Sixteen-Residue Lessons in Reading an Interface: An Antibody Fv Against a PemK-like Toxin

The target is a PemK-like, MazF-like toxin from a toxin-antitoxin system in Nocardiopsaceae, and the sequence here may be one domain of it. Toxins of this family typically cut RNA. Target sequence: MNETVGPSPTEVIISWIPYDARFRDSAVRHALGDHSGQRLFVYVDNLVNRDNDDGRSLGDFDLRTMGAVRADLNRRSLGSVDWRRVRAKLIEGVH

The binder is an antibody Fv, made of a VH and a VL chain, with residues numbered sequentially along each chain. Starting design: VH: EVQLLESGGGLVQPGGSLRLSCAASGFTFSSIFMAWVRQAPGKGLEWVSRIFPSDGSTHYADSVKGRFTISRDNSKNTLYLQMNSLRAEDTAVYYCAGEELIDDPDLGVDTFPGFNHWGQGTLVTVSS VL: DIQMTQSPSSLSASVGDRVTITCRASQSVYDSLAWYQQKPGKAPKLLIYKASNLYTGVPSRFSGSGSGTEFSLTISGLQPDDFATYYCQQRDNFPLTFGQGTKVEIK

Computed backbone of the complex, before any changes:
Amino acid sequence: MNETVGPSPTEVIISWIPYDARFRDSAVRHALGDHSGQRLFVYVDNLVNRDNDDGRSLGDFDLRTMGAVRADLNRRSLGSVDWRRVRAKLIEGVH
Amino acid sequence: EVQLLESGGGLVQPGGSLRLSCAASGFTFSSIFMAWVRQAPGKGLEWVSRIFPSDGSTHYADSVKGRFTISRDNSKNTLYLQMNSLRAEDTAVYYCAGEELIDDPDLGVDTFPGFNHWGQGTLVTVSS
Amino acid sequence: DIQMTQSPSSLSASVGDRVTITCRASQSVYDSLAWYQQKPGKAPKLLIYKASNLYTGVPSRFSGSGSGTEFSLTISGLQPDDFATYYCQQRDNFPLTFGQGTKVEIK
């Protein structure tokens, strides 16, 4: 049995969050919160694992998105994501 | 009022095992990073381990990898450190520490400031 | 691992003095540096976060500066309550390493 069939956890997140207009601006704000990407990690974890966007509960369409993200993670932890890379991608268009 | 209270320290022989607990109150335990920091007698602080609140992601200092396991039970507001294969160099006061978000208007977002909550420590002595 | 080296290891000072403690990282940690104060038999207390920001309830005589690899903690007008050991800690990358500490003693 393969441990990593399909995209890595980093690839799952980095291909999604910079391009999702619903969450991108909040993700950028949290990415600017520290250089290590730990604040961004917490924001994305709240979205994906707690169905919560900075205190706002997610609606049905958003919940389906989180279900798809969790499925693509395939039981792997968000802690294994390269948050510096995701941060860099998010802020490359910001000045 | 935030309080962290360690327990489970004591005297143990090399190769033995010990489990530390840290009871937390006064904040939402499930939303903060928890950590263990140790200090050998007369020495400086050494970060040991950290656990992420939601998915249980963990990190360890190289000196303890494979021997120590950090865990948390959010229903009991309790942090644990399982210490196996103990060595004399593990002798230290073990502090439970928490990192809780603070509101920083100058940054425009909440930020993690470092360990802003600490317990009193519990002494672990590993000696023949 | 990122090595954190504090200087000096100890110093003697009088009430009213200005003291500066330095902390050097073996690679850039950007501004991800915290300072802690510890008194004998007590847990550490957070003083400064993100290199230069004063944590809530910390007296304004404490200040931090620096970025990248070199950082300092300054106490302007040393008080009796300030005789303690001070630690820096980088928070940019795991393991979250501390400096070895600087003991500030009464002259």

The site on the target is mostly helical, with short loops beside the helices. It mixes positive charge (Arg29, Arg39, Arg50, Arg84), a greasy patch (Phe41, Val42), an acid (Asp45) and small or polar residues such as Gly33, His35, Gln38 and Ser77. All structures and all gains, losses and ties described here are computed estimates, not measurements. Each mutant is built on the best design so far. If it comes out ahead, its replacements are kept; if not, they are dropped.

Q: What happens with glutamate in place of VH Leu101 (CDR-H3) and tyrosine in place of VL Asp92 (CDR-L3)?
A: The mutant is predicted to be strongly deleterious, and the starting design stays. Leu101 rests against target Arg39, while Asp92 holds target Arg84 by a salt bridge and a backbone hydrogen bond. The mutant has no reliable modelled placement, so new contacts can't be read. Tyrosine cannot supply the lost negative charge, which may matter, but the two replacements are not separated.

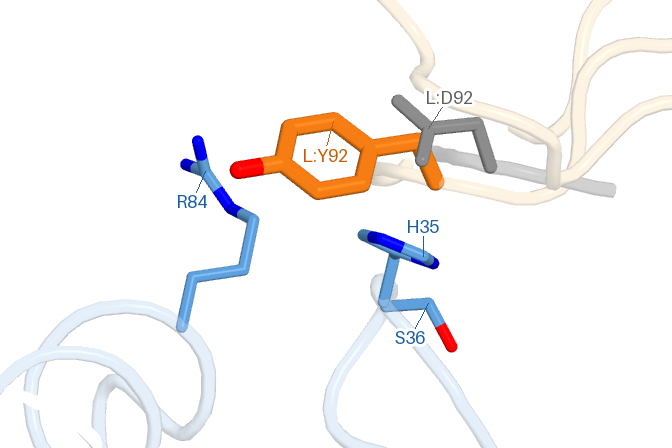
Tyrosine in place of VL Asp92, with target His35, Ser36 and Arg84; the old side chain is gray, the new one orange and the target's residues blue. Throughout, dashed lines are the polar contacts of just the one model drawn; some don't hold up in repeat predictions, and the text doesn't count them.

Q: How does histidine in place of VH Phe112 (CDR-H3) fare?
A: It comes out far behind in the prediction and is dropped. Phe112 lies against target Arg39 and Val42, and with histidine the model no longer settles on a trustworthy pose. Histidine is also aromatic but smaller and more polar, so it probably suits greasy Val42 less well.

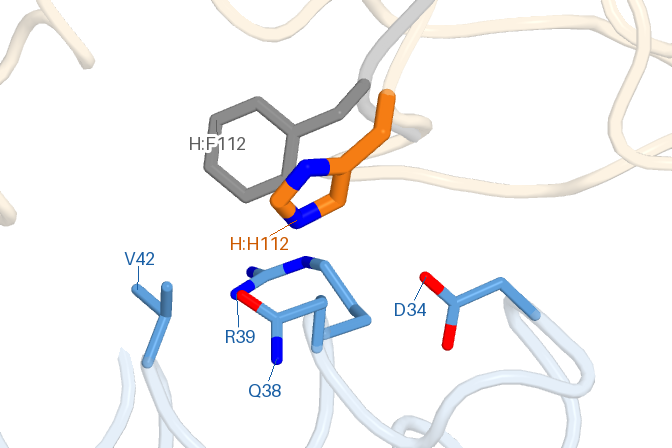
Histidine in place of VH Phe112, laid onto the earlier design's pose, with target Asp34, Gln38, Arg39 and Val42.

Q: What do aspartate in place of VH Ser54 (CDR-H2) and glutamate in place of VL Asn93 (CDR-L3) do together?
A: Together they are expected to hurt badly, so neither is kept. Ser54 hydrogen-bonds to target Asp45; Asn93 only grazes target Arg84. The mutant's pose is too uncertain to show what replaces these contacts. An acid at VH 54 would probably be repelled by Asp45, though the pair cannot be untangled.

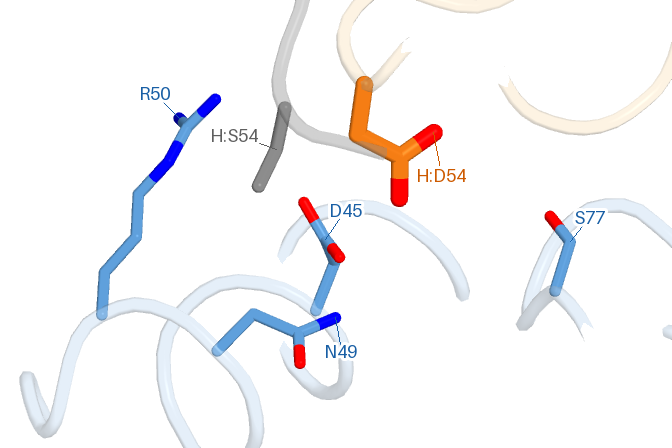
Aspartate in place of VH Ser54, with target Asp45, Asn49, Arg50 and Ser77.

Q: And isoleucine in place of VH Val109 (CDR-H3) with aspartate in place of VL Asn93 (CDR-L3)?
A: This mutant is computed to be favorable and becomes the best design so far, carrying both replacements. Val109 touches target Arg29; the larger isoleucine reaches His30 as well. Asp93 forms a salt bridge with Arg84, where asparagine had only a marginal contact. Added greasy surface and added opposite charge are both plausible reasons, but their shares are unknown.

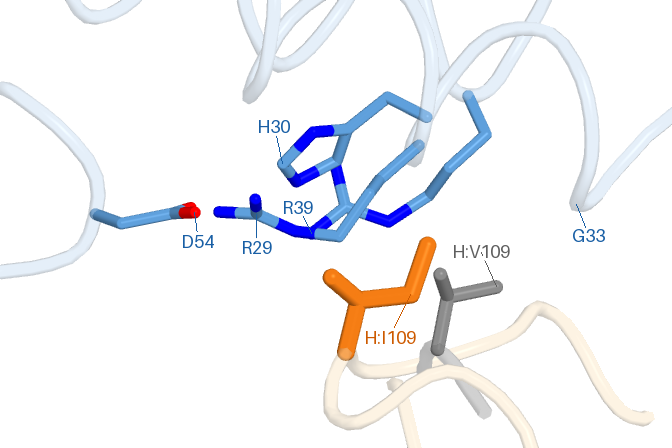
Isoleucine in place of VH Val109, with target Arg29, His30, Gly33, Arg39 and Asp54.

Q: Does tyrosine suit the place of VH Leu107 (CDR-H3)?
A: It is predicted to be deleterious, and leucine stays. Both side chains sit against target Gly33, so the listed contact survives. The bulkier, more polar tyrosine may simply fit less comfortably there.

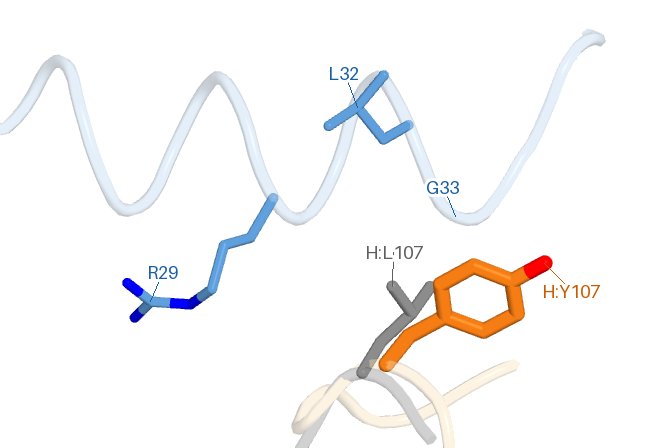
Tyrosine in place of VH Leu107, with target Arg29, Leu32 and Gly33.

Q: What follows from tryptophan in place of VH Asp110 (CDR-H3)?
A: The replacement is computed to be very unfavorable and is not carried forward. Asp110 hydrogen-bonds to target Arg39 through its backbone, and the mutant yields no dependable pose in which to look for that bond. Tryptophan is much larger and has no negative charge, so crowding is a likely cause.

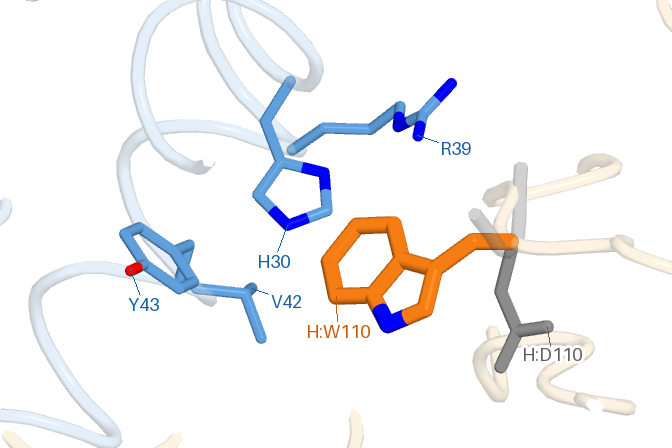
Tryptophan in place of VH Asp110, with target His30, Arg39, Val42 and Tyr43.

Q: How about glutamine in place of VH Leu107 (CDR-H3)?
A: It falls far behind in the prediction, and leucine stays again. Leucine's contact with target Gly33 cannot be traced in the mutant, whose placement is unreliable. Glutamine is similar in size but polar, which suggests that this spot prefers a greasy side chain.

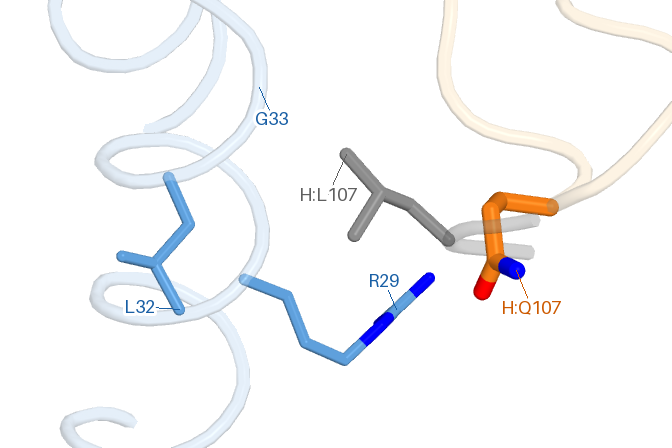
Glutamine in place of VH Leu107, with target Arg29, Leu32 and Gly33.

Q: What does tyrosine in place of VH Asp103 (CDR-H3) change?
A: It comes out ahead in the prediction, and Tyr103 joins the best design so far. Neither the aspartate nor the tyrosine makes a lasting contact with the target, so the contacts do not explain the gain.

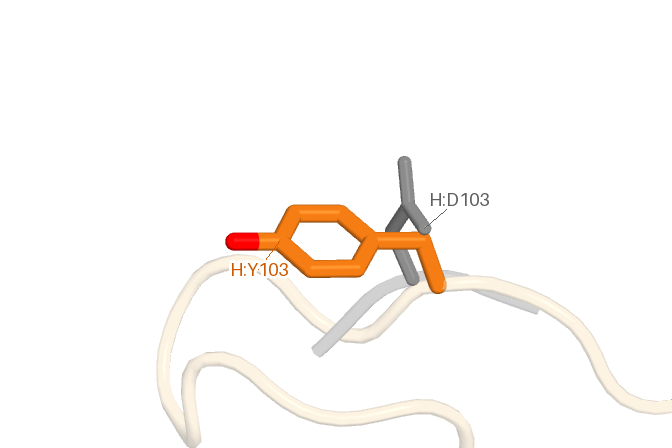
Tyrosine in place of VH Asp103, where no target residue is close enough to be drawn.

Q: Is threonine a fair exchange for VH Pro53 (CDR-H2)?
A: The replacement is predicted to be beneficial, and Thr53 is kept. Proline has only a slight contact with target Arg50, and threonine has no steady one. Elsewhere, VH Ser31 gains a hydrogen bond to target Asn46, and VH Phe112 trades Gln38 for Val42. These shifts may contribute, but threonine's own contacts do not account for the result.

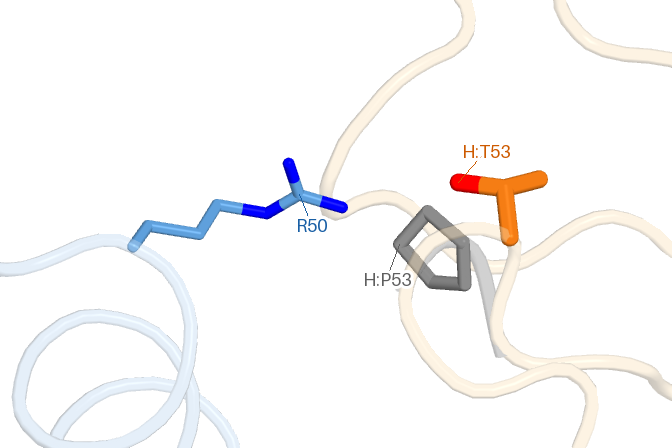
Threonine in place of VH Pro53, with target Arg50.

Q: What comes of asparagine in place of VL Tyr30 (CDR-L1) and glutamine in place of VL Asp92 (CDR-L3)?
A: The pair is expected to hurt severely, and both are dropped. Tyr30 lies against target His35, and Asp92 pairs with target Arg84; neither contact can be confirmed in the mutant's uncertain pose. Glutamine has no charge to offer Arg84, and asparagine lacks an aromatic ring, but either replacement could be to blame.

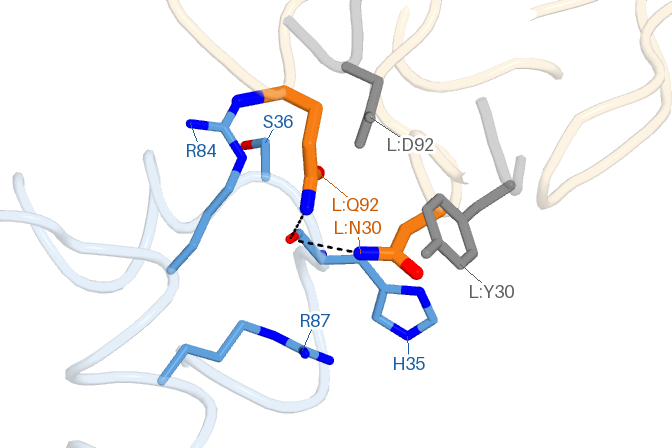
Asparagine in place of VL Tyr30 and glutamine in place of VL Asp92, with target His35, Ser36, Arg84 and Arg87.

Q: How does proline behave in place of VH Thr111 (CDR-H3)?
A: It is computed to be very unfavorable, so threonine stays. Thr111 only brushes target Gly33 and Arg39, whereas proline sits against Val42, and the whole pose shifts. VH Asp110 gains a salt bridge with Arg39, but VH Leu101 leaves that arginine, and VH Ser31 and Ser54 lose their hydrogen bonds to Asn46 and Asp45. Proline's rigid ring probably disturbs the loop.

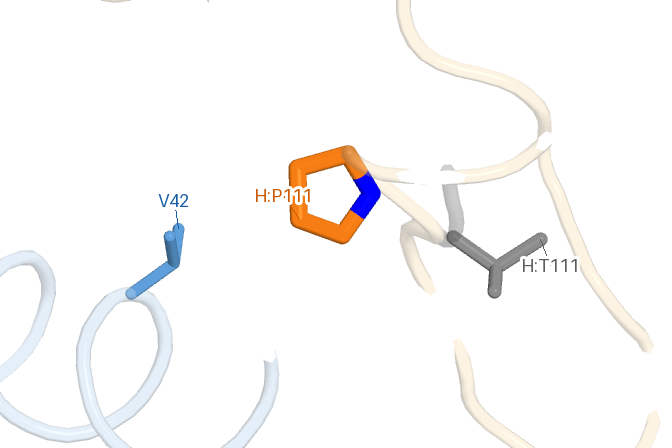
Proline in place of VH Thr111, with the old binder laid onto the new pose and target Val42 drawn.

Q: Does it go differently with glutamine in place of VL Tyr30 (CDR-L1) and glutamate in place of VL Asp92 (CDR-L3)?
A: No: this mutant is also predicted to be strongly deleterious, and the best design so far is unchanged. The original contacts, Tyr30 with target His35 and Asp92 with target Arg84, have no trustworthy counterpart in the model. Glutamate keeps the negative charge but is longer, so charge alone may not be enough; the loss of tyrosine's ring could equally matter.

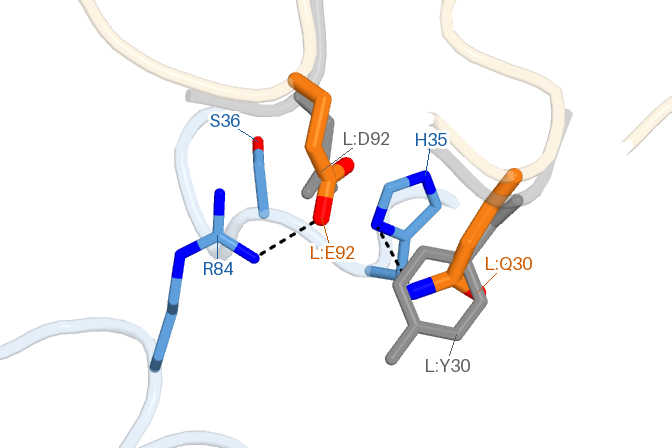
Glutamine in place of VL Tyr30 and glutamate in place of VL Asp92, with target His35, Ser36 and Arg84.

Q: Can VH Ile109 (CDR-H3) give way to arginine?
A: In the prediction this mutant lands far behind, and isoleucine stays. Ile109 lies against target Arg29 and His30, and no clear pose emerges with arginine. Placing a positive charge near Arg29 probably causes repulsion.

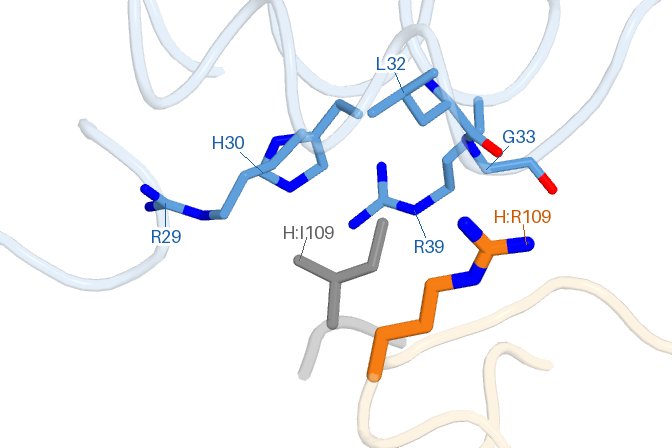
Arginine in place of VH Ile109, laid onto the earlier design's pose, with target Arg29, His30, Leu32, Gly33 and Arg39.

Q: What is the effect of arginine in place of VH Ser31 (CDR-H1) and glycine in place of VL Phe94 (CDR-L3)?
A: The two are expected to hurt a great deal, and neither is kept. Ser31 hydrogen-bonds to target Asn46 and Arg50; arginine still touches both but brings like charge close to Arg50, a likely penalty. Glycine gives up Phe94's faint contact with Gln38. VH Phe33 also moves from Val42 to Gln38. The shares of the two replacements remain unknown.

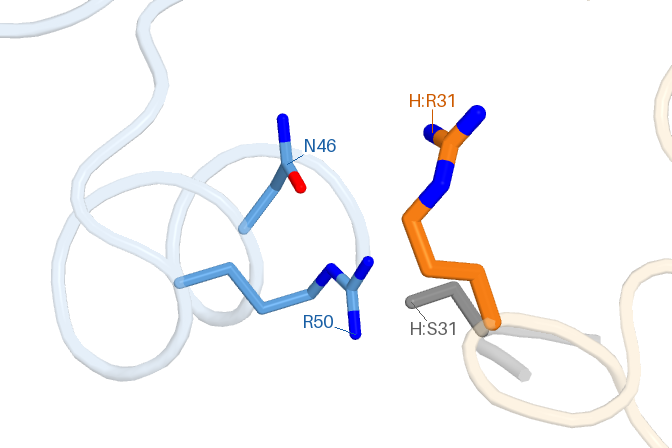
Arginine in place of VH Ser31, with target Asn46 and Arg50.

Q: What about valine in place of VH Leu107 (CDR-H3) with aspartate in place of VL Tyr30 (CDR-L1)?
A: The mutant is computed to be highly unfavorable, and both are dropped. Leucine's contact with target Gly33 shrinks to a faint one with the shorter valine. Aspartate still sits against His35, though without tyrosine's aromatic ring. Lost greasy surface may explain part of this, but the pair cannot be divided.

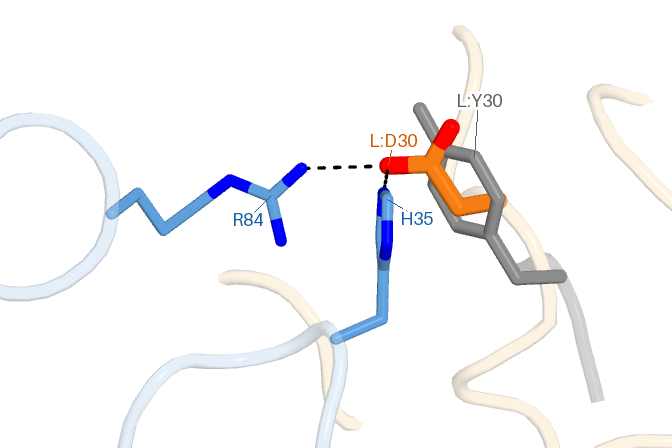
Aspartate in place of VL Tyr30, with target His35 and Arg84.

Q: How do leucine in place of VH Phe52 (CDR-H2) and threonine in place of VH Ile109 (CDR-H3) do?
A: They come out far behind in the prediction, and the best design so far stands. Phe52 covers target Phe41, Val42 and Asp45; leucine keeps the first two only. Threonine still touches Arg29 and His30, and VH Ser57 even gains a hydrogen bond to Ser77. Both new side chains are smaller, so poorer filling is a reasonable guess, with no way to say which matters more.

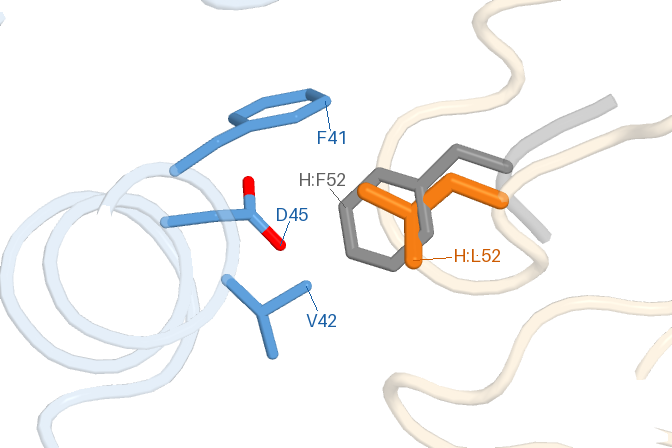
Leucine in place of VH Phe52, with target Phe41, Val42 and Asp45.

The overall best is therefore the mutant with VH Thr53, Tyr103 and Ile109 and VL Asp93, predicted to be far ahead of the starting design. Final design: VH: EVQLLESGGGLVQPGGSLRLSCAASGFTFSSIFMAWVRQAPGKGLEWVSRIFTSDGSTHYADSVKGRFTISRDNSKNTLYLQMNSLRAEDTAVYYCAGEELIYDPDLGIDTFPGFNHWGQGTLVTVSS VL: DIQMTQSPSSLSASVGDRVTITCRASQSVYDSLAWYQQKPGKAPKLLIYKASNLYTGVPSRFSGSGSGTEFSLTISGLQPDDFATYYCQQRDDFPLTFGQGTKVEIK

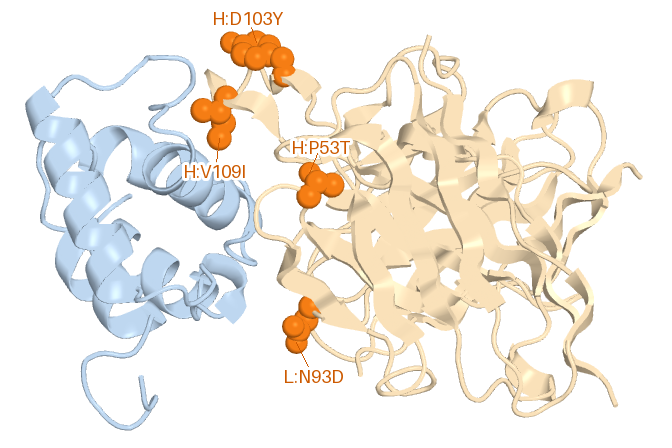
The whole final complex, with the target pale blue, the binder pale orange and the side chains that differ from the start as orange spheres.

What does this target want from a binder? The predictions favor a greasy VH core: Phe112 against Arg39 and Val42, Leu107 against Gly33, and isoleucine at 109 against Arg29 and His30. Single replacements speak against histidine at 112, tyrosine or glutamine at 107, and arginine at 109. Phe52, over Phe41, Val42 and Asp45, also looks worth keeping large, although leucine there was tried only alongside another change.

In the same loop, VH 110 favors aspartate over tryptophan, and VH 111 favors threonine over proline. Small Ser31 and Ser54 supply hydrogen bonds near Arg50 and Asp45; arginine at 31 and aspartate at 54 are best avoided, with some doubt because each came with a second replacement.

On VL, an acid facing Arg84 seems to suit the site. Asp92 fills that role, and tyrosine, glutamine and even glutamate there all appear in losing pairs. Tyr30 beside His35 has the same kind of support, again only from pairs. Asp93 belongs to a winning pair, but its salt bridge is not among the final model's main contacts, so its role is less certain.

VH Arg50, Asp55 and VL Lys50 make polar contacts with Gln38, Ser77 and Gly33 but are never varied, so their value is inferred from the model alone. The gains from Tyr103 and Thr53 are a reminder that a helpful replacement need not touch the target.